Nanobody design against an elongation factor Tu-type domain-containing protein

The target, a eukaryotic elongation factor Tu-type domain-containing protein: MAVFPCKLRILPEMIFNKRAPIVVGVRVEAGIVRVGTPICVPSRECVHLGRIFSIESNHKPVEEARTGMEVCIRIDPTDGETPKLYGRHFDLNDLLVSKISRESIDVMKEYFRSDLKKEDWKLMIELKESLDIS

The starting nanobody, numbered sequentially rather than by an antibody scheme: QVQLVESGGGLVQAEGSLRLSCLVSGDIGRYYVLGWYRQAPGKQREFVARITTDDSTDYADSVRGRFTISKDNSKKTLYLQMGSLQPEDTAVYYCRLTTSSSYWGQGTQVTVSS

This is the structural model for those sequences.
């Protein structure tokens, strides 16, 4: 329901698993990535990769990572969707973002407004435009 | 403590074959990349091959079709099967492990005589 905004850049030497589950190292370029976040690729017609199953920082599980952190993420495919593959559906040149929706934005405004900084809300607006959400 | 120990290097005639091994010890976690790099005298270290946790492989163009990377998880060993060796393959070959950090072995010398 709630979806925190994030923008992630894949670290070139940290592609650990290319097929389901996708496991890659990323730098959080903006926002906050959390366990459970749905991830899509705006530059690939917003293809949905799945949800963050786990995040590791320094080999230890964490529930979230913020701007500037480098973490390992595992993305599990959504039931009923064809699993997506690194190299086939996206690559290291593509940014990964939170798959936000009108509904998730409304939930964040109503229940999580103070949980986001000004720059996180600016990212939400950027993603809303990138994902063509009214 | 993570350690990487290469072996299997030596002197071989052109068109010959060698198999390099890299014994990996320590706790390396569930997700990683293992690879081979090489450095000839006077040159920069260059990528040769890598293998991911899910056994996906990548090769440098100069070795594609001649070299095969593989791993044996039960023996904690990374391999490089090198065939059709040429004098330009002469180098010190290094094993590399990438997790949240990068780890390197000490290297093993491969010399290919004409």
């Amino acid at each position: 329901m709630a979806v925190f905004p994030c923008k992630l850049r894949i670290l070139p030497e940290m592609i650990f698993n290319k097929r389901a589950p996708i496991v890659v190292g990323v730098r959080v370029e903006a926002g906050i990535v959390r366990v459970g976040t749905p991830i899509c690729v705006p530059s690939r017609e917003c293809v949905h990769l799945g949800r963050i199953f786990s995040i590791e920082s320094n080999h230890k599980p964490v529930e979230e990572a913020r701007t500037g952190m480098e973490v390992c993420i595992r993305i599990d495919p959504t039931d009923g969707e064809t699993p997506k593959l690194y190299g086939r559906h996206f690559d290291l040149n593509d940014l990964l973002v939170s798959k936000i929706s009108r509904e998730s934005i409304d939930v964040m405004k109503e229940y999580f407004r103070s949980d986001l900084k000004k720059e996180d809300w600016k990212l939400m607006i950027e993603l809303k435009e990138s994902l063509d959400i009214s | 403590q993570v350690q990487l120990v290469e072996s299997g290097g030596g002197l071989v005639q052109a068109e010959g074959s060698l198999r390099l091994s890299c014994l990996v010890s320590g706790d390396i976690g569930r997700y990683y990349v293992l690879g081979w790099y090489r450095q000839a005298p006077g040159k920069q270290r260059e990528f040769v091959a890598r293998i991911t946790t899910d056994d996906s492989t990548d090769y440098a163009d100069s070795v594609r079709g001649r070299f095969t990377i593989s791993k044996d998880n039960s023996k904690k060993t990374l391999y490089l099967q090198m065939g059709s060796l040429q004098p330009e393959d002469t180098a010190v070959y290094y094993c590399r492990l990438t997790t949240s950090s990068s780890y390197w072995g000490q290297g093993t010398q491969v010399t290919v005589s004409s």

Nothing here has been measured in an assay; all structures and effects on binding are a model's predictions.

1. The first mutant combines Tyr32→Phe in CDR1 with Asp58→Asn in CDR2. In the starting design, Tyr32 only grazes the target's Phe16, while Asp58 forms a salt bridge with the target's Lys18. The mutant is predicted to bind far worse, and the starting design remains the running best. No reliable complex emerges, so there are no new contacts to inspect. Neutralizing the partner of Lys18 is a plausible cause, but its effect cannot be separated from that of removing the Tyr32 hydroxyl.

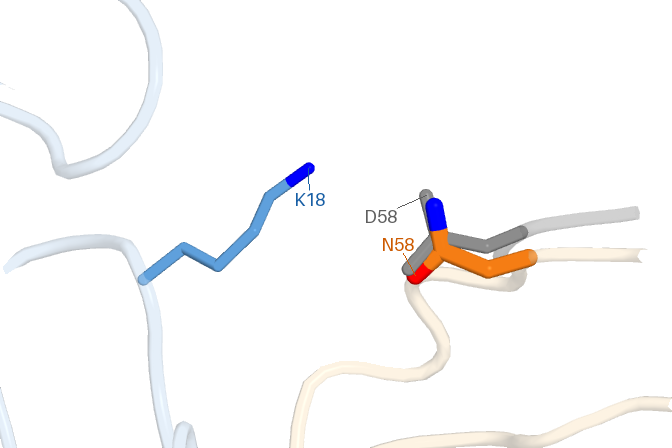
Asp58→Asn beside the target's Lys18, with the old side chain in gray, the new one in orange and target residues in blue. Here and below, any dashes link polar atoms that lie close in one sampled model; the text goes by what most predictions agree on, which may be fewer bonds.

2. Tyr32→Ser is paired with Thr53→Ile in CDR2. Tyr32 lies at the fringe of the target's Phe16, and Thr53 hydrogen-bonds to the Phe16 backbone through both its own backbone and its hydroxyl. Predicted binding is essentially unchanged, and neither mutation is kept. Ser32 stays marginal, and Ile53 retains only the backbone-to-backbone bond. The binder's Thr52 now rests against Phe16, while its Tyr31 loses contact with the target's Asn17. The ring at 32 and the hydroxyl at 53 both appear dispensable, although gains and losses may be cancelling.

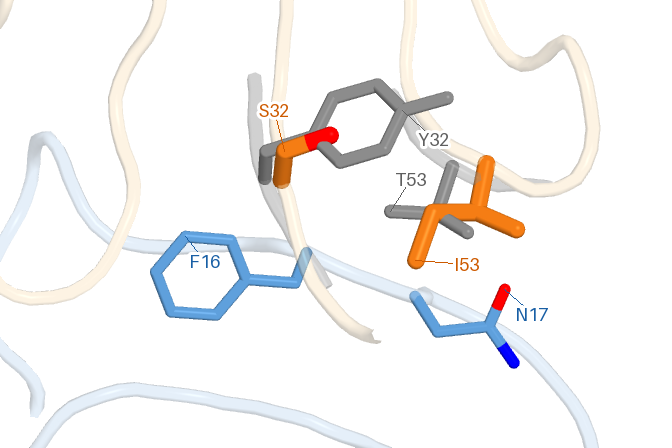
Thr53→Ile and Tyr32→Ser, with the target's Phe16 and Asn17.

3. Thr98→Ile changes a CDR3 residue that makes only glancing contact with the target's Glu13, Met14 and Phe16. This mutant outperforms the starting design in silico and becomes the running best. Ile98 packs against Glu13, probably because a larger, nonpolar side chain can reach the aliphatic part of the glutamate. The gain comes even though the binder's Asp54 gives up its salt bridge and some other contacts with the target's Arg19, which suggests that this charge pair is not essential.

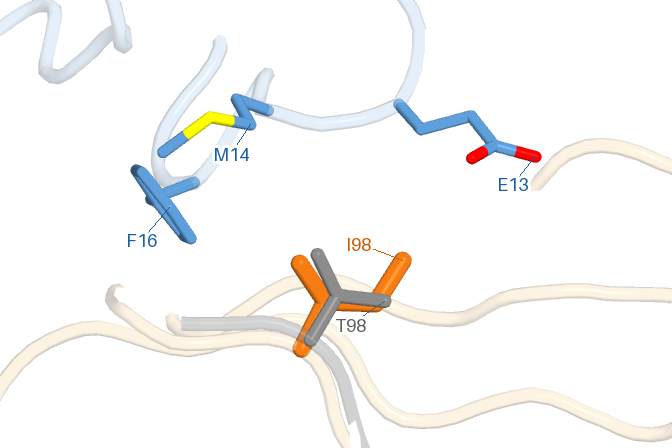
Thr98→Ile, with the target's Glu13, Met14 and Phe16.

4. Tyr31→Arg replaces a CDR1 ring that, in the running best, lies against the target's Phe16, Asn17 and Val23 and hydrogen-bonds to its Arg74. Binding is predicted to be much weaker, and Tyr31 stays. The model cannot place the mutant on the target with confidence. A flexible, charged chain is probably a poor substitute for a flat ring on this largely nonpolar patch, and it would also bring positive charge close to Arg74.

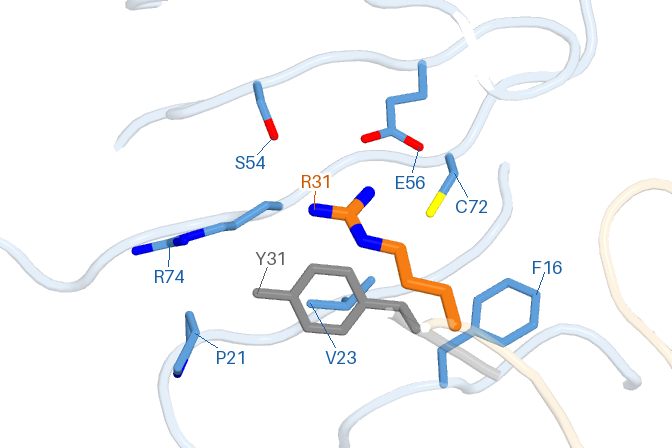
Tyr31→Arg, with target residues including Phe16, Pro21, Val23, Cys72 and Arg74.

5. Ile98→Glu puts an acid at the CDR3 position that leans on the target's Glu13. The mutant underperforms the running best by a wide margin in silico, so Ile98 is retained. No dependable binding mode is found. The likely problem is a carboxylate placed beside another carboxylate, where it could also compete with Glu13 for the binder's Arg96. Neutral threonine and isoleucine both avoid that conflict.

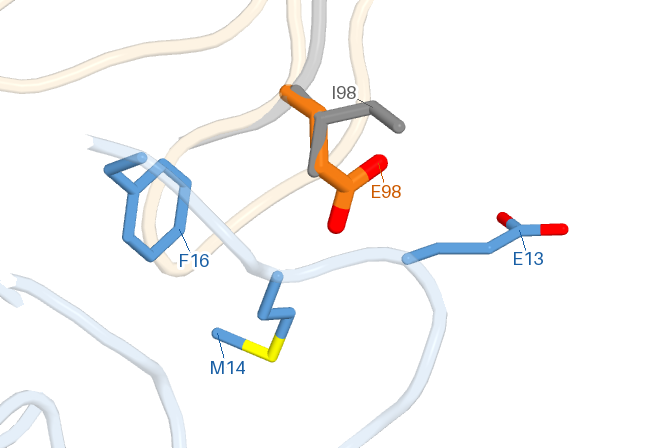
Ile98→Glu, with the target's Glu13, Met14 and Phe16.

6. Asp54→Ser shortens a CDR2 side chain that touches the target's Asn17 and hydrogen-bonds to the backbone of its Lys18 and Arg19. The result is predicted to bind far more weakly and is set aside. With no trustworthy model of the complex, the cause has to be inferred from the old contacts. Serine can form hydrogen bonds, but its single hydroxyl may be too close to the main chain to engage both backbone groups of the target loop.

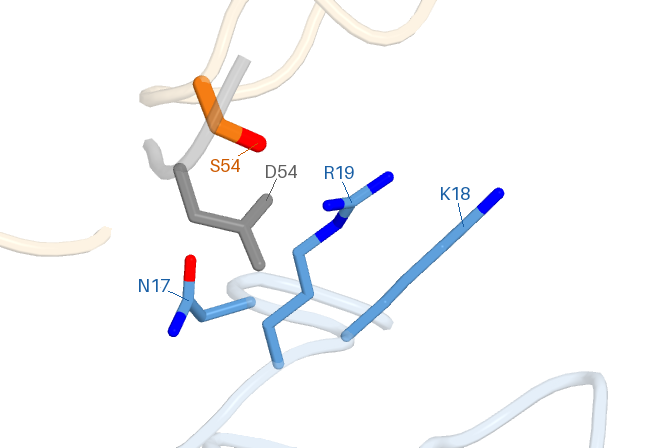
Asp54→Ser, with the target's Asn17, Lys18 and Arg19.

7. Arg30→Asp reverses the charge of a CDR1 residue that sits near the target's Arg74, positive beside positive. The mutant is predicted to bind worse, and Arg30 is kept. Asp30 makes no lasting contact with the target, so no salt bridge replaces the apparent repulsion, although the binder's Ile98 picks up contact with the target's Phe16. These contacts do not explain the decline.

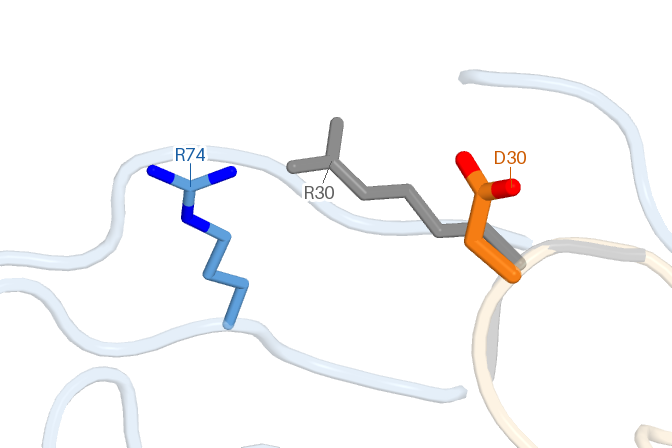
Arg30→Asp, with the target's Arg74.

8. Tyr31→Asp puts a short acid in place of the ring that covers the target's Phe16, Asn17 and Val23 and bonds to its Arg74. In silico it underperforms severely, leaving the running best unchanged. Again the nanobody finds no convincing position on the target. Since both charges fare badly at 31, the loss of the ring's packing seems a better explanation than the sign of the charge.

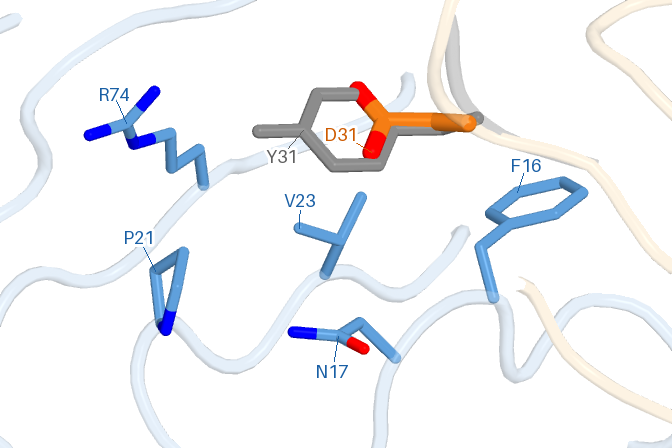
Tyr31→Asp, with the target's Phe16, Asn17, Pro21, Val23 and Arg74.

9. Tyr31→Phe comes together with Asp58→Gly. The first removes the hydroxyl from the ring that packs on the target's Phe16, Asn17 and Val23 and bonds to its Arg74; the second removes the side chain paired with the target's Lys18. The pair is predicted to bind much worse, and both mutations are dropped. No credible complex is obtained. Either could be responsible, so this does not establish that the tyrosine hydroxyl is required. Like the first mutant, this one lacks the acid at 58.

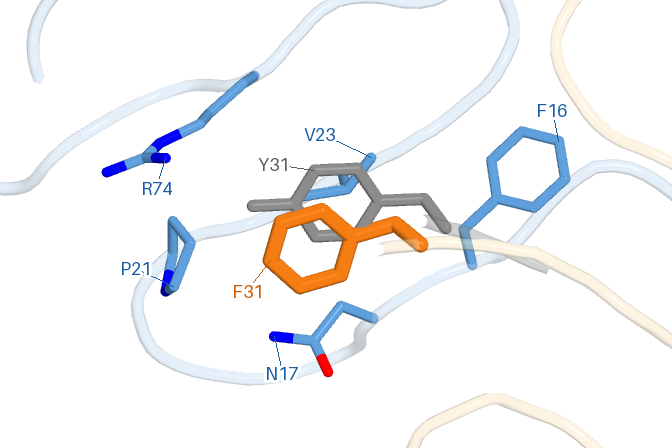
Tyr31→Phe, with the target's Phe16, Asn17, Pro21, Val23 and Arg74.

10. Ser100→Met alters a small polar CDR3 residue that touches and hydrogen-bonds to the target's His59. The mutant is predicted to bind far more tightly and takes over as the running best, carrying Ile98 with it. Met100 leaves His59 for a patch formed by the target's loop residues Met14 and Phe16 and its strand residues Gly25, Glu70, Val71 and Cys72. Glycine has no side chain, which probably leaves a hollow that a slender, flexible methionine can fill. Burying this mostly nonpolar surface appears to outweigh both the lost hydrogen bond and the loss of contact between the binder's Tyr31 and the target's Asn17.

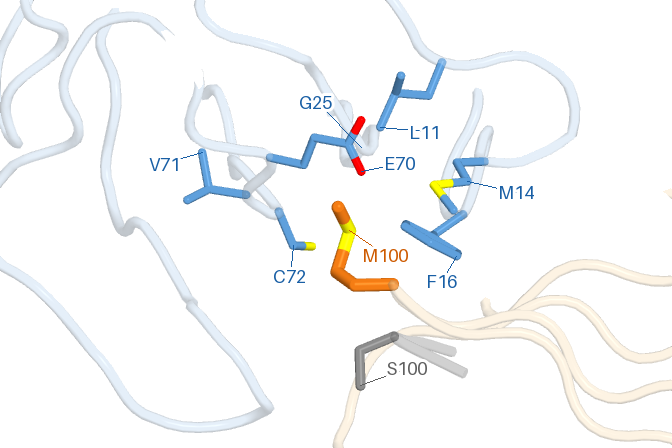
Ser100→Met, with the target's Leu11, Met14, Phe16, Gly25, Glu70, Val71 and Cys72.

11. Tyr31→Gln swaps in a neutral amide for the ring, which now rests on the target's Phe16 and Val23. Much weaker binding is predicted, and the tyrosine remains. Gln31 still touches both residues and also reaches the target's Cys72, while the binder's Arg30 is no longer close to the target's Arg74. Touching the same residues is evidently not enough: a narrow polar chain probably covers them less well than an aromatic face does.

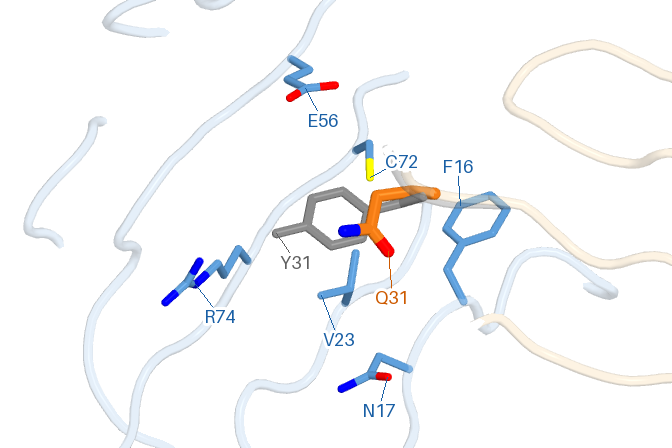
Tyr31→Gln, with target residues including Phe16, Val23, Cys72 and Arg74.

12. Met100→Tyr puts a rigid ring where methionine nestles among the target's Met14, Phe16, Gly25, Glu70, Val71 and Cys72. This mutant is predicted to bind far worse, so Met100 is preserved. Tyr100 lies instead against the target's Ser57, Asn58 and His59 and hydrogen-bonds to the backbone of its Glu70. The ring seems unable to fit the hollow and settles near the site that serine used. With both residues, polar contacts there appear to be worth less than filling the nonpolar patch.

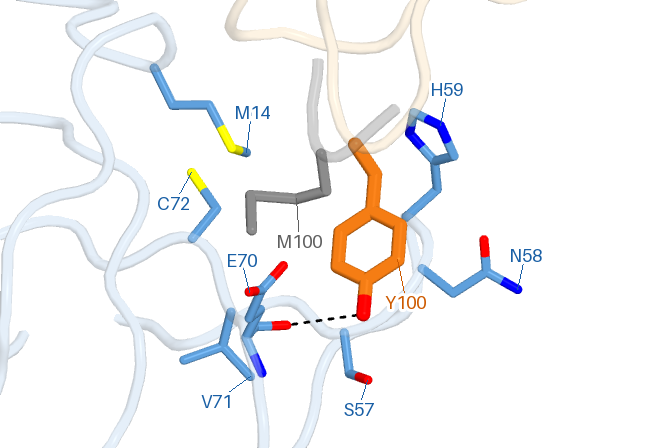
Met100→Tyr, with target residues including Met14, Ser57, Asn58, His59 and Glu70.

13. Tyr31→Trp and Thr99→Leu enlarge two binder residues, the CDR1 ring on the target's Phe16 and Val23 and the CDR3 threonine against its His59. Together they strongly underperform in silico, and neither is carried forward. Trp31 keeps the old contacts and adds the target's Asn17 and Pro21, while Leu99 stays on His59. The contacts offer no clear reason for the drop, and it cannot be assigned to either mutation alone.

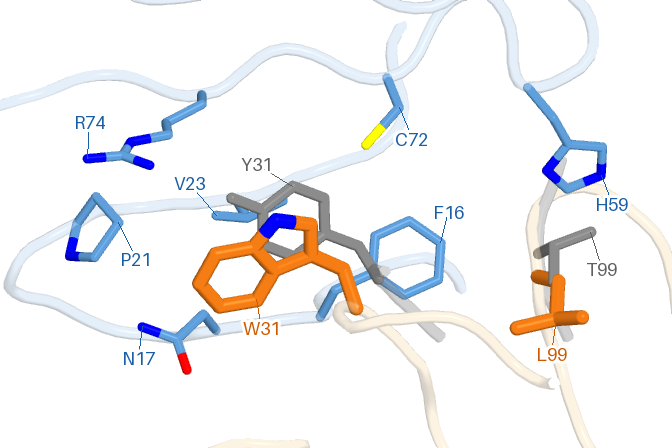
Tyr31→Trp and Thr99→Leu, with target residues including Phe16, Asn17, Pro21, Val23 and His59.

14. Asp58→Arg reverses the charge on the binder's side of the salt bridge to the target's Lys18. Predicted binding is far weaker, and Asp58 stays in place. Arg58 forms no stable contact with the target. The binder's Tyr31 regains the target's Asn17, but Asp54 loses its bond to the Arg19 backbone and Ile98 comes off Glu13. Breaking the charge pair may therefore unsettle the wider interface. This fits the mutants with asparagine or glycine at 58, although only arginine is tested alone.

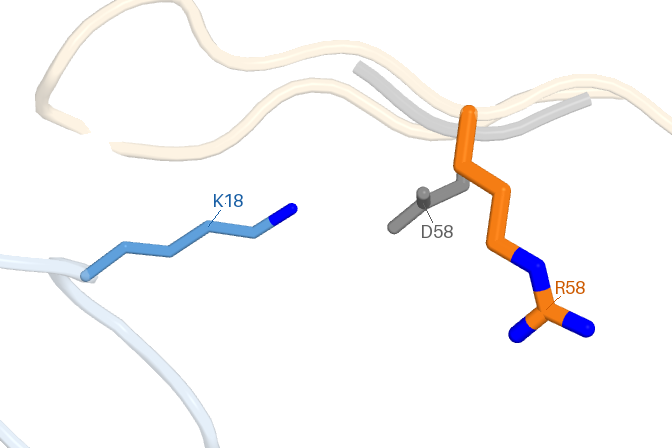
Asp58→Arg, with the target's Lys18.

15. Thr52→Asn and Asp54→Gln introduce two amides into CDR2. Thr52 merely brushes the target's Ile15, Phe16 and Lys18, while Asp54 touches its Asn17 and hydrogen-bonds to the backbone of Lys18 and Arg19. The mutant is predicted to bind more tightly and becomes the running best. Asn52 hydrogen-bonds to the backbone of Ile15 and Phe16 and packs against Phe16. Gln54 keeps the side-chain bonds to the Lys18 and Arg19 backbone and lies against both Asn17 and Arg19. Amides can donate and accept hydrogen bonds, which probably suits this exposed stretch of backbone. Neither mutation can be credited alone, but set beside the serine mutant, the result suggests that reach matters more than charge at 54.

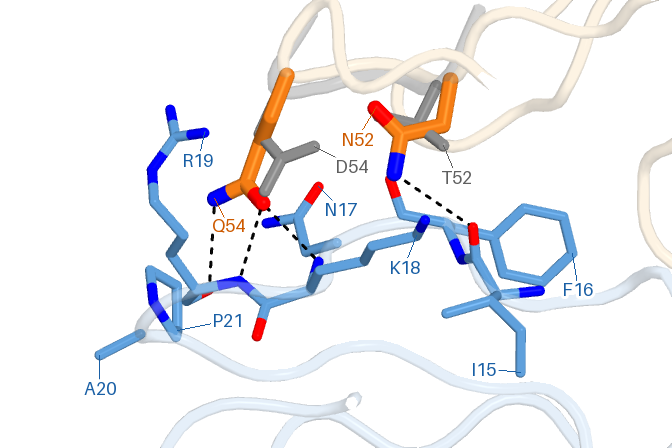
Asp54→Gln and Thr52→Asn, with the target's loop from Ile15 to Pro21.

The best design overall carries Thr52→Asn, Asp54→Gln, Thr98→Ile and Ser100→Met. Its interface is modelled with confidence, and it is predicted to bind far better than the starting nanobody.

Its sequence is: QVQLVESGGGLVQAEGSLRLSCLVSGDIGRYYVLGWYRQAPGKQREFVARINTQDSTDYADSVRGRFTISKDNSKKTLYLQMGSLQPEDTAVYYCRLITMSSYWGQGTQVTVSS

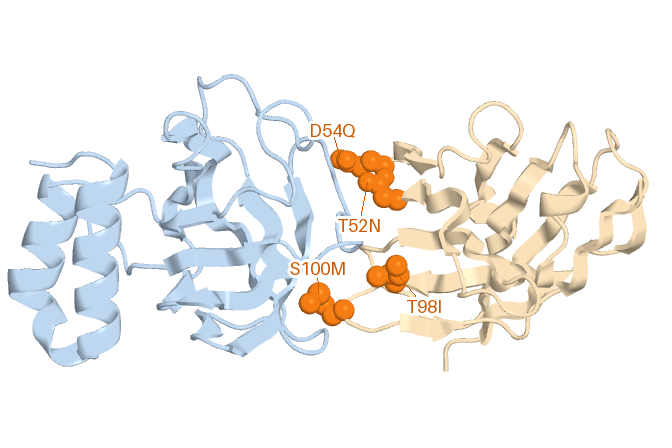
The whole final complex, with the target in pale blue, the binder in pale orange and the side chains that differ from the start as orange spheres.

The predictions favor a binder that grips the target's loop from Glu13 to Arg19 and covers the nonpolar surface beside it. The target's Phe16 is central, touched by the binder's Tyr31, Val33, Asn52 and Met100. The largest predicted gain comes from a flexible, nonpolar methionine at 100, reaching toward the target's Gly25 and Cys72. Tyrosine is the preferred residue at 31, over the target's Phe16 and Val23, and isoleucine at 98, against its Glu13.

On the polar side, the models favor Asn52 and Gln54 as a pair, bonding to the target's backbone alongside Thr53. They also favor an acid at 58 opposite the target's Lys18. In the final model, the target's Glu13 is held by a salt bridge from the binder's Arg96 and a hydrogen bond from framework Tyr37, though neither is tested by mutation.

The predictions argue against charged residues or glutamine at 31, serine at 54, loss of the acid at 58, an acid at 98 and tyrosine at 100. They also favor leaving Arg30 in place over switching it to aspartate, despite the like charge nearby on the target.